Target, an HPt domain-containing protein from a Planctomycetota bacterium: MLPMNPSPEDSPDQDLSPLLSERLGMESFKPLLASYVGSFIEQAEKIDLALEQANPIDLRTVVHQLKGTGGGYGYPELTRVAAICEQALVEAGPEGTRDKTVLAALHELRILMRRARAGLDQG

Starting design, a 72-residue minibinder: SEEERLRRELEELLAEHRKLLKRVEKNPAFSESQKEIARNHEIAAKSMLEKGEPITPILIAMFRGHNEMLEQ

A model of the two together, with the target as the first chain:
């Protein structure tokens, strides 16, 4: 459960400010960006399932897709953090879902995905 | 001109995309989110061409990369 307006006492200090796509200035791209960011709900569910099942192969599949797509849709930080996560998964091998670097990068990916959604909802 | 060349290239990528989209829509390996994104790539390309918006090499690379991803 993620509160919309977390208080400092109840949550980690994290940047929830909107993240605007570099492509957002073109009207032709708005529906495309909306569908891409809308897919983040599905991607987050896949990450959660892969972690629950201790399945680093499925986890890498999702992270690889975020790495490959983020920059093109105007979210270069998503690609950067996903690349860190994917490399850590490769290095950790079968125990990748428990690797501390992987988990830290996933935390950052979830923040970026939530910020991207806020950028489309709030501007 | 460079603008005319890039416009023709986007038109070619769009024509290719239309064929890819037919296969993507029928393929259950693609999620509904992936299908919606593919539909919106086609809408974006059509809108750019219709509105006469600037077509740059960076945007061409984006559309080409998307088509290549769908071919996988």
């Amino acid at each position: 459960m993620l509160p919309m307006n977390p208080s400092p006492e109840d949550s980690p200090d994290q940047d929830l400010s909107p993240l605007l796509s570099e492509r957002l200035g073109m009207e032709s791209f708005k529906p495309l960006l909306a569908s891409y960011v809308g897919s983040f709900i599905e991607q987050a569910e896949k990450i959660d399932l892969a972690l629950e099942q201790a399945n680093p192969i499925d986890l890498r599949t999702v992270v690889h897709q975020l790495k490959g797509t983020g920059g093109g849709y105007g979210y270069p930080e998503l690609t950067r953090v996903a690349a860190i996560c994917e490399q850590a998964l490769v290095e950790a091998g079968p125990e990748g879902t428990r690797d501390k670097t992987v988990l830290a990068a996933l935390h950052e990916l979830r923040i970026l995905m939530r910020r991207a959604r806020a950028g489309l909802d709030q501007g | 001109s460079e603008e005319e060349r890039l416009r023709r290239e986007l038109e070619e990528l769009l024509a290719e995309h239309r064929k890819l989209l037919k296969r993507v829509e029928k393929n259950p390996a693609f999620s509904e989110s992936q299908k919606e994104i593919a539909r919106n790539h086609e809408i974006a390309a059509k809108s750019m061409l219709e509105k006469g918006e600037p077509i740059t090499p960076i945007l061409i690379a984006m559309f080409r990369g998307h088509n290549e991803m769908l071919e996988q």

The site is mostly helical, running from the target's S28, F29, P31 and L32 through S35, Y36, S39 and E42, with T69, G72 and Y73 alongside and R23 and M26 in loops. The binder faces it with helices 2 and 3 and nearby loops. All structures and binding outcomes here come from computation, and none is measured. Each round swaps binder residues in the reference, the best design so far.

Q: What happens with M62→F and E71→L, both in helix 3?

A: The pair is predicted to boost binding. M62 rests against the target's F29 and G72, and the broader phenyl ring also reaches L32 and Y73. Position 71 makes no lasting contact either way. The ring is the likelier cause, though neither swap is tested alone. Both enter the reference.

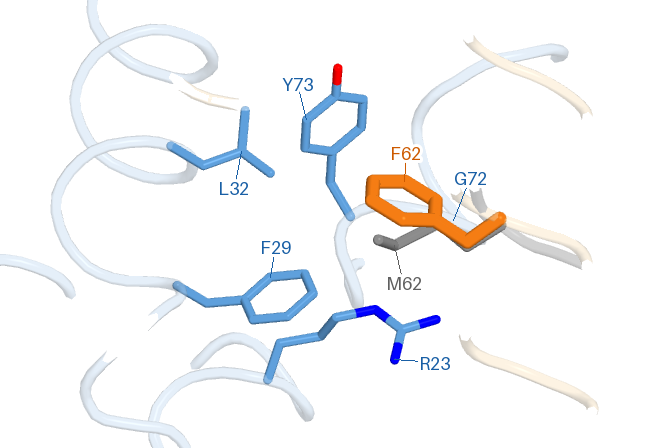
M62→F beside target F29, L32, G72 and Y73, with the old side chain gray, the new one orange and the target blue. Each close-up shows one of several predicted models, with close polar atoms joined by dashes; the description keeps to bonds found in a majority of the models.

Q: How about E36→Q in helix 2 with E53→Q in a loop?

A: This version is expected to be a much weaker binder. Q36 only grazes target S35, and Q53 loses the glutamate's hydrogen bond to target S28 and most of its contact with M26. A neutral amide may accept that bond less well, but either swap could be responsible.

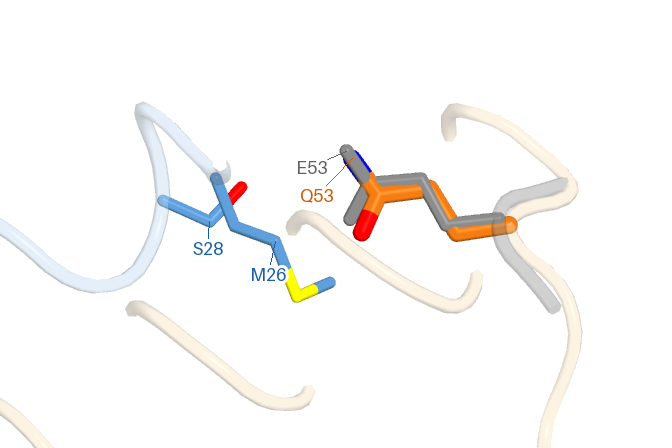
E53→Q near target M26 and S28, with the old binder laid onto the new pose.

Q: What does L59→F do in helix 3?

A: It is predicted to impair binding severely. Leucine touches target M26 and F29, while phenylalanine keeps only F29. The binder's M48 and F63 also lose F29, suggesting that the ring crowds its neighbors.

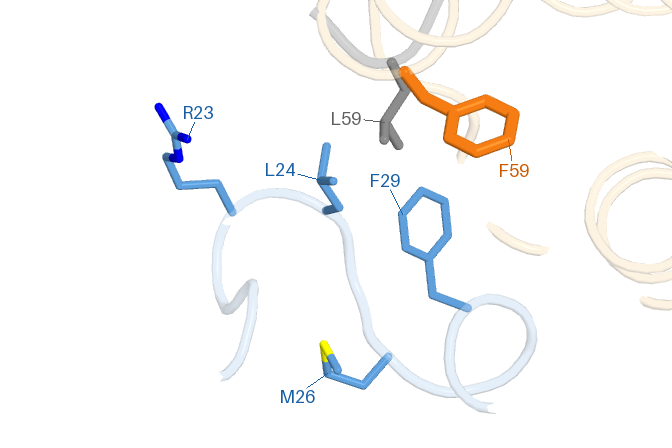
L59→F with target R23, M26 and F29.

Q: And I37→H, in helix 2?

A: The swap is expected to reduce affinity sharply. Isoleucine lies against target S35 and Y36, whereas histidine leaves both and just brushes Y73. A flat, polar ring seems a poor substitute for a branched hydrocarbon here.

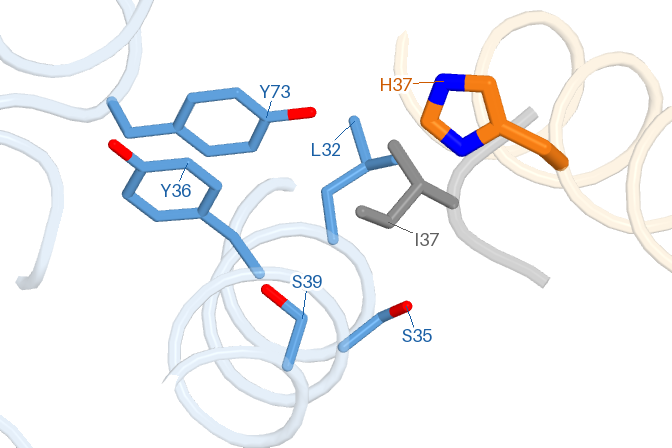
I37→H among target S35, Y36 and Y73.

Q: What comes of F63→A in helix 3?

A: It is far inferior by the score. The ring that meets target F29 shrinks to a methyl group, and the binder can no longer be placed reliably. F63 may support the binder's own packing as well as the interface.

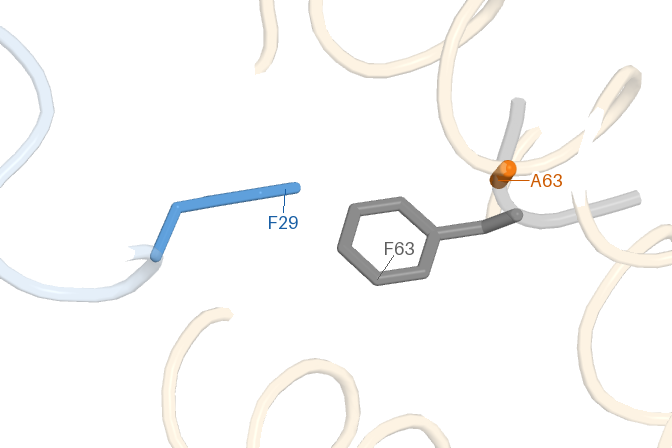
F63→A next to target F29.

Q: How does F62→W fare?

A: Tryptophan is predicted to diminish binding greatly, and no dependable complex emerges. Its double ring is probably too large for the space phenylalanine occupies among target F29, L32, G72 and Y73.

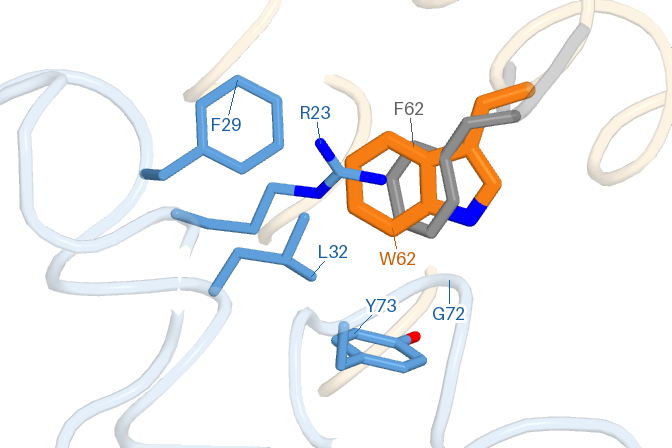
F62→W with target F29, L32, G72 and Y73.

Q: What about S33→D in helix 2 together with E53→Y?

A: Together they are expected to reduce affinity heavily, leaving the binding position uncertain. S33 hydrogen-bonds to target E42, which could repel an aspartate, while tyrosine replaces the carboxylate that bonds to target S28. Their effects cannot be separated.

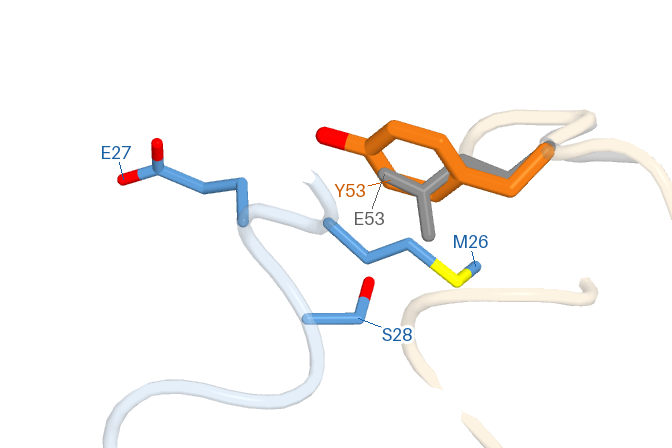
E53→Y near target M26 and S28, with the variant laid onto the earlier design's pose.

Q: Where does F62→L land?

A: Predicted binding is about level, so F62 stays. Leucine keeps target F29, G72 and Y73 but lets go of L32. A medium-sized hydrophobic side chain apparently suffices without being aromatic.

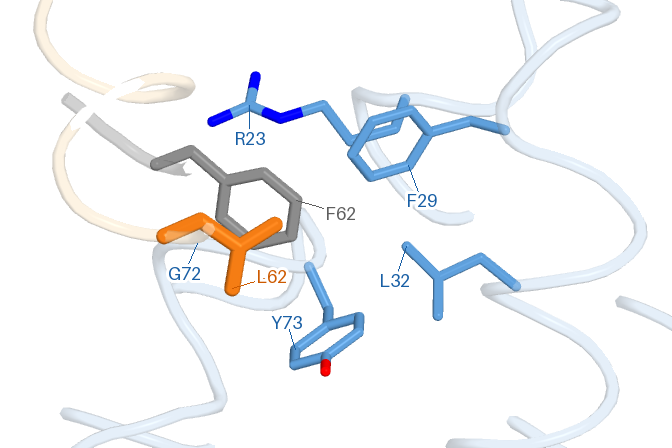
F62→L with target F29, L32, G72 and Y73.

Q: What is the effect of A44→K in helix 2?

A: The result is expected to be a far weaker binder, with no trustworthy docked arrangement. Alanine sits just at the edge of contact with target S28 and L32. Lysine would probably push a long, charged chain into a largely nonpolar gap.

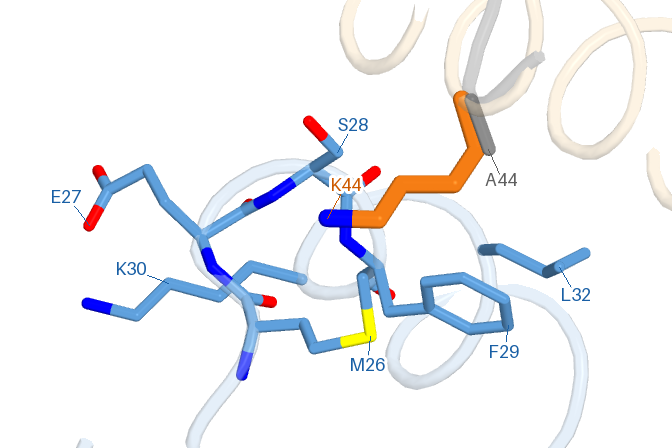
A44→K near target S28, F29 and L32, with the variant laid onto the earlier design's pose.

Q: What follows from I58→D in helix 3?

A: Aspartate is predicted to improve binding. Isoleucine hardly reaches target R23, but the carboxylate forms a salt bridge with it, a plausible source of the gain. Elsewhere, binder S31 gains a hydrogen bond to target E42, while binder F63 loses touch with target F29. D58 joins the reference.

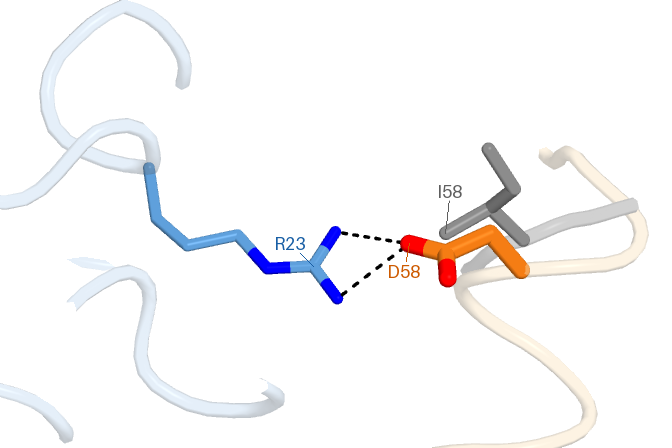
I58→D beside target R23.

Q: How do K51→R in helix 2 and P54→V in a loop compare?

A: Expected affinity is essentially unchanged, and neither is kept. Arginine settles against target E27, which lysine only skims, and valine stays as marginal to target M26 as proline. Both positions look peripheral.

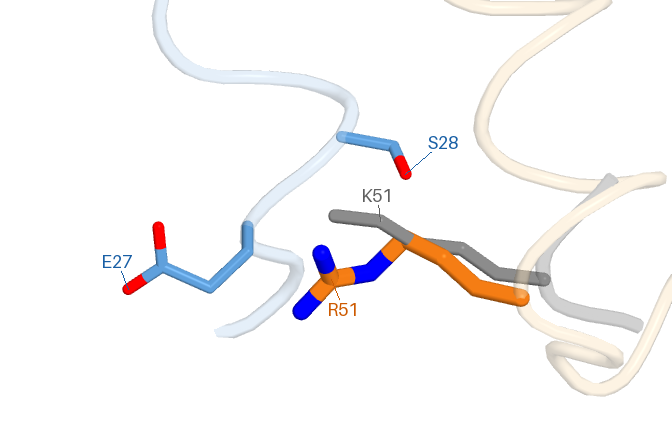
K51→R with target E27 and S28.

Q: What does E53→I bring?

A: On its own, this swap is predicted to impair binding badly. Isoleucine cannot hydrogen-bond to target S28 and makes only slight contact with M26. Hydrophobic bulk appears not to replace the glutamate's polar anchor.

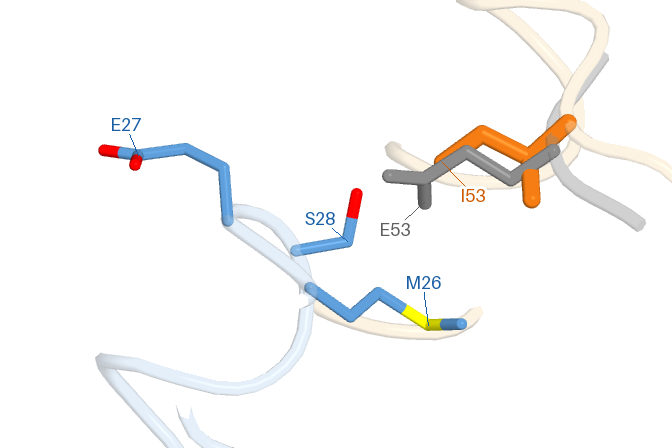
E53→I near target M26, E27 and S28.

Q: What happens with N40→A and H41→M in helix 2?

A: The pair roughly ties by the score, and the reference stands. Both new residues still touch target L32, but the hydrogen bonds to target S35 and Y73 disappear, along with the P31 contact. Those bonds may contribute little, or the nonpolar replacements may compensate.

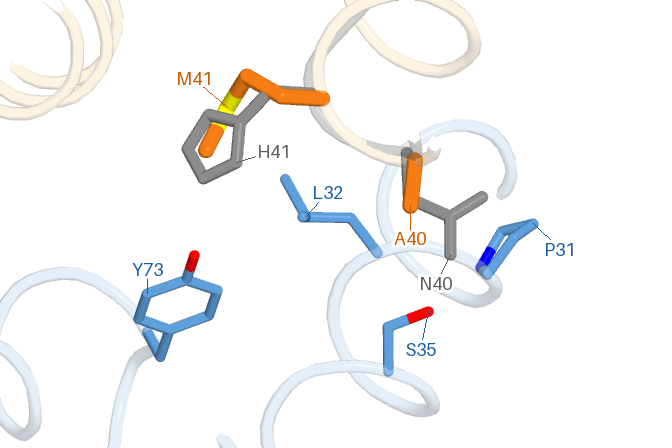
N40→A and H41→M with target P31, L32, S35 and Y73.

Q: And E53→K?

A: Reversing the charge is expected to reduce affinity steeply. Lysine holds neither target M26 nor S28, and binder S47 also loses its hydrogen bond to S28. Every replacement tried at 53 fits the idea that the carboxylate secures this loop.

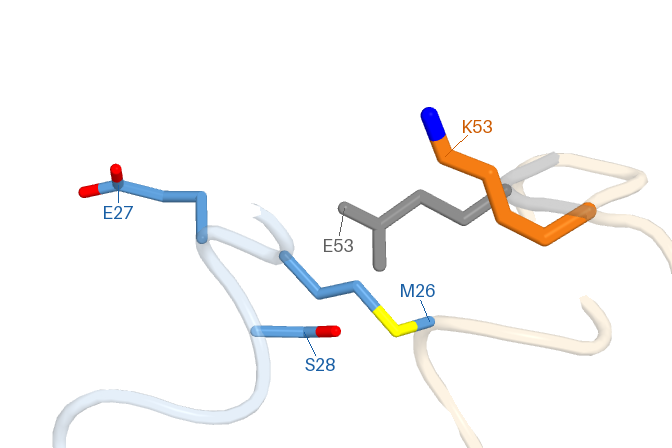
E53→K near target M26, E27 and S28.

Q: How does A44→L turn out?

A: Leucine is expected to enhance affinity. It trades alanine's contact with target L32 for S28 and F29, although binder S47 and M48 lose their hold on S28. It likely fills spare room without the charge that lysine brings. L44 is carried into the reference.

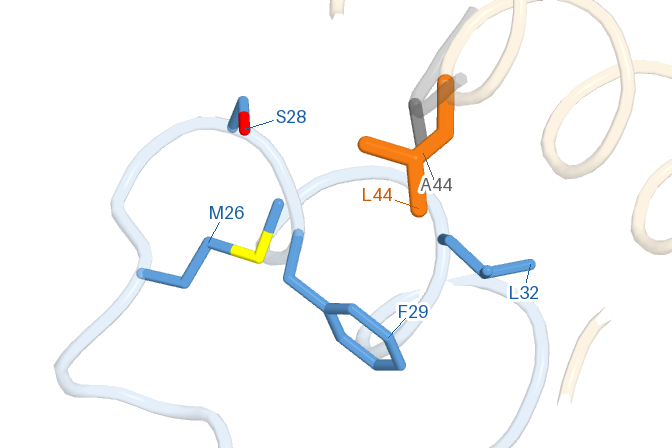
A44→L among target M26, S28, F29 and L32.

Q: What does M48→R do in helix 2?

A: It is predicted to diminish binding substantially. Arginine still lies against target M26, as methionine does, but binder E53 loses its hydrogen bond to target S28. The new positive charge may draw that glutamate away.

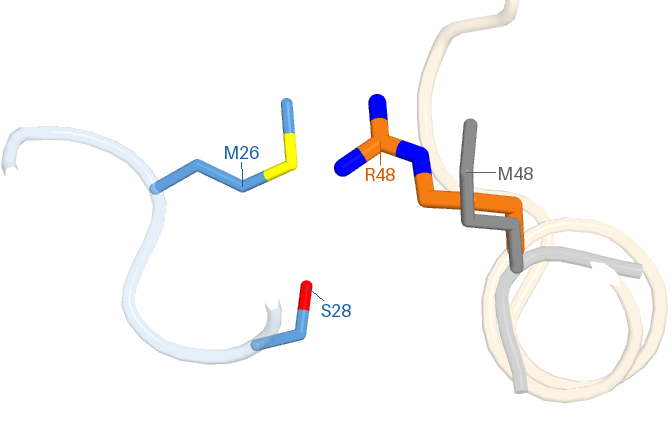
M48→R with target M26 and S28.

Q: What about F62→K?

A: This design is markedly inferior by the score, and its placement on the target is unresolved. Burying a charge where the ring meets target F29, L32 and Y73 is probably costly.

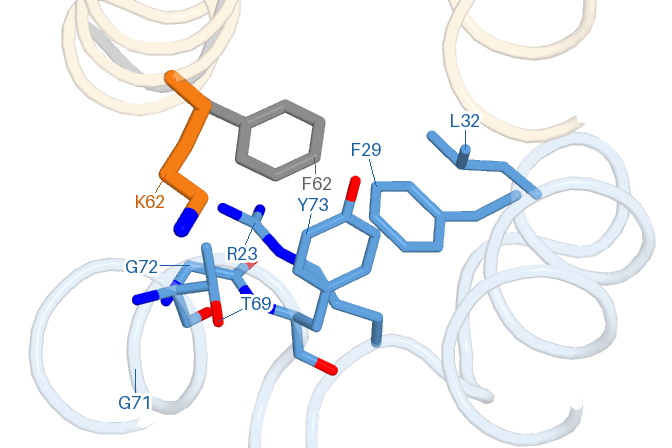
F62→K near target F29, L32 and Y73, with the variant laid onto the earlier design's pose.

Q: How does L44→F perform?

A: It is expected to be a weaker binder. The ring keeps target S28 and F29 and adds M26 and L32, so the contacts alone do not explain the drop. It may overfill a space that suits leucine.

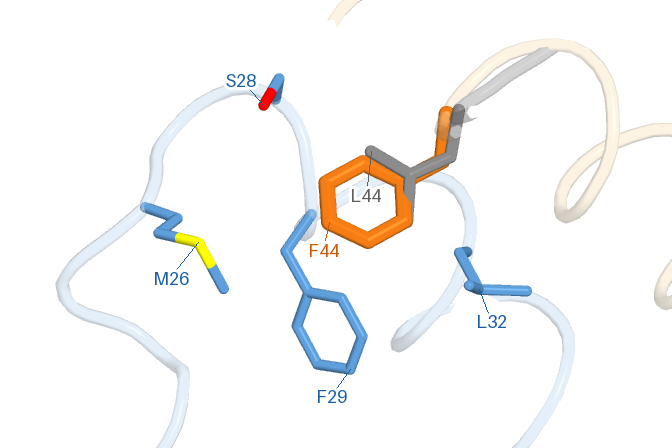
L44→F among target M26, S28, F29 and L32.

The best design overall carries A44→L, I58→D, M62→F and E71→L. Its modelled interface is confident, and it is predicted to bind far better than the starting design.

Final design: SEEERLRRELEELLAEHRKLLKRVEKNPAFSESQKEIARNHEILAKSMLEKGEPITPDLIAFFRGHNEMLLQ

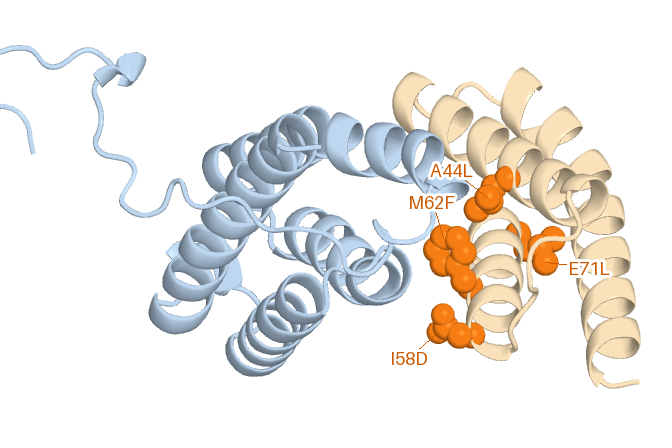
The whole final complex, with the target pale blue, the binder pale orange and side chains that differ from the start as orange spheres.

The predictions favor closely fitted hydrophobic side chains around the target's M26, F29, L32 and Y73: leucine at binder positions 44 and 59, methionine at 48, and phenylalanine or leucine at 62. They also favor keeping I37 against target Y36, and keeping F63 even though its direct contact fades.

At the edges, they favor acidic binder residues, with E53 hydrogen-bonding to target S28 and D58 pairing with target R23. Binder S31 and S33 bond to target E42, though neither is tested alone, while positions 40, 41, 51 and 54 tolerate the paired swaps tried. What the predictions disfavor is positive charge at 44, 48, 53 or 62, a polar ring at 37, and excess bulk, whether phenylalanine at 44 or 59 or tryptophan at 62.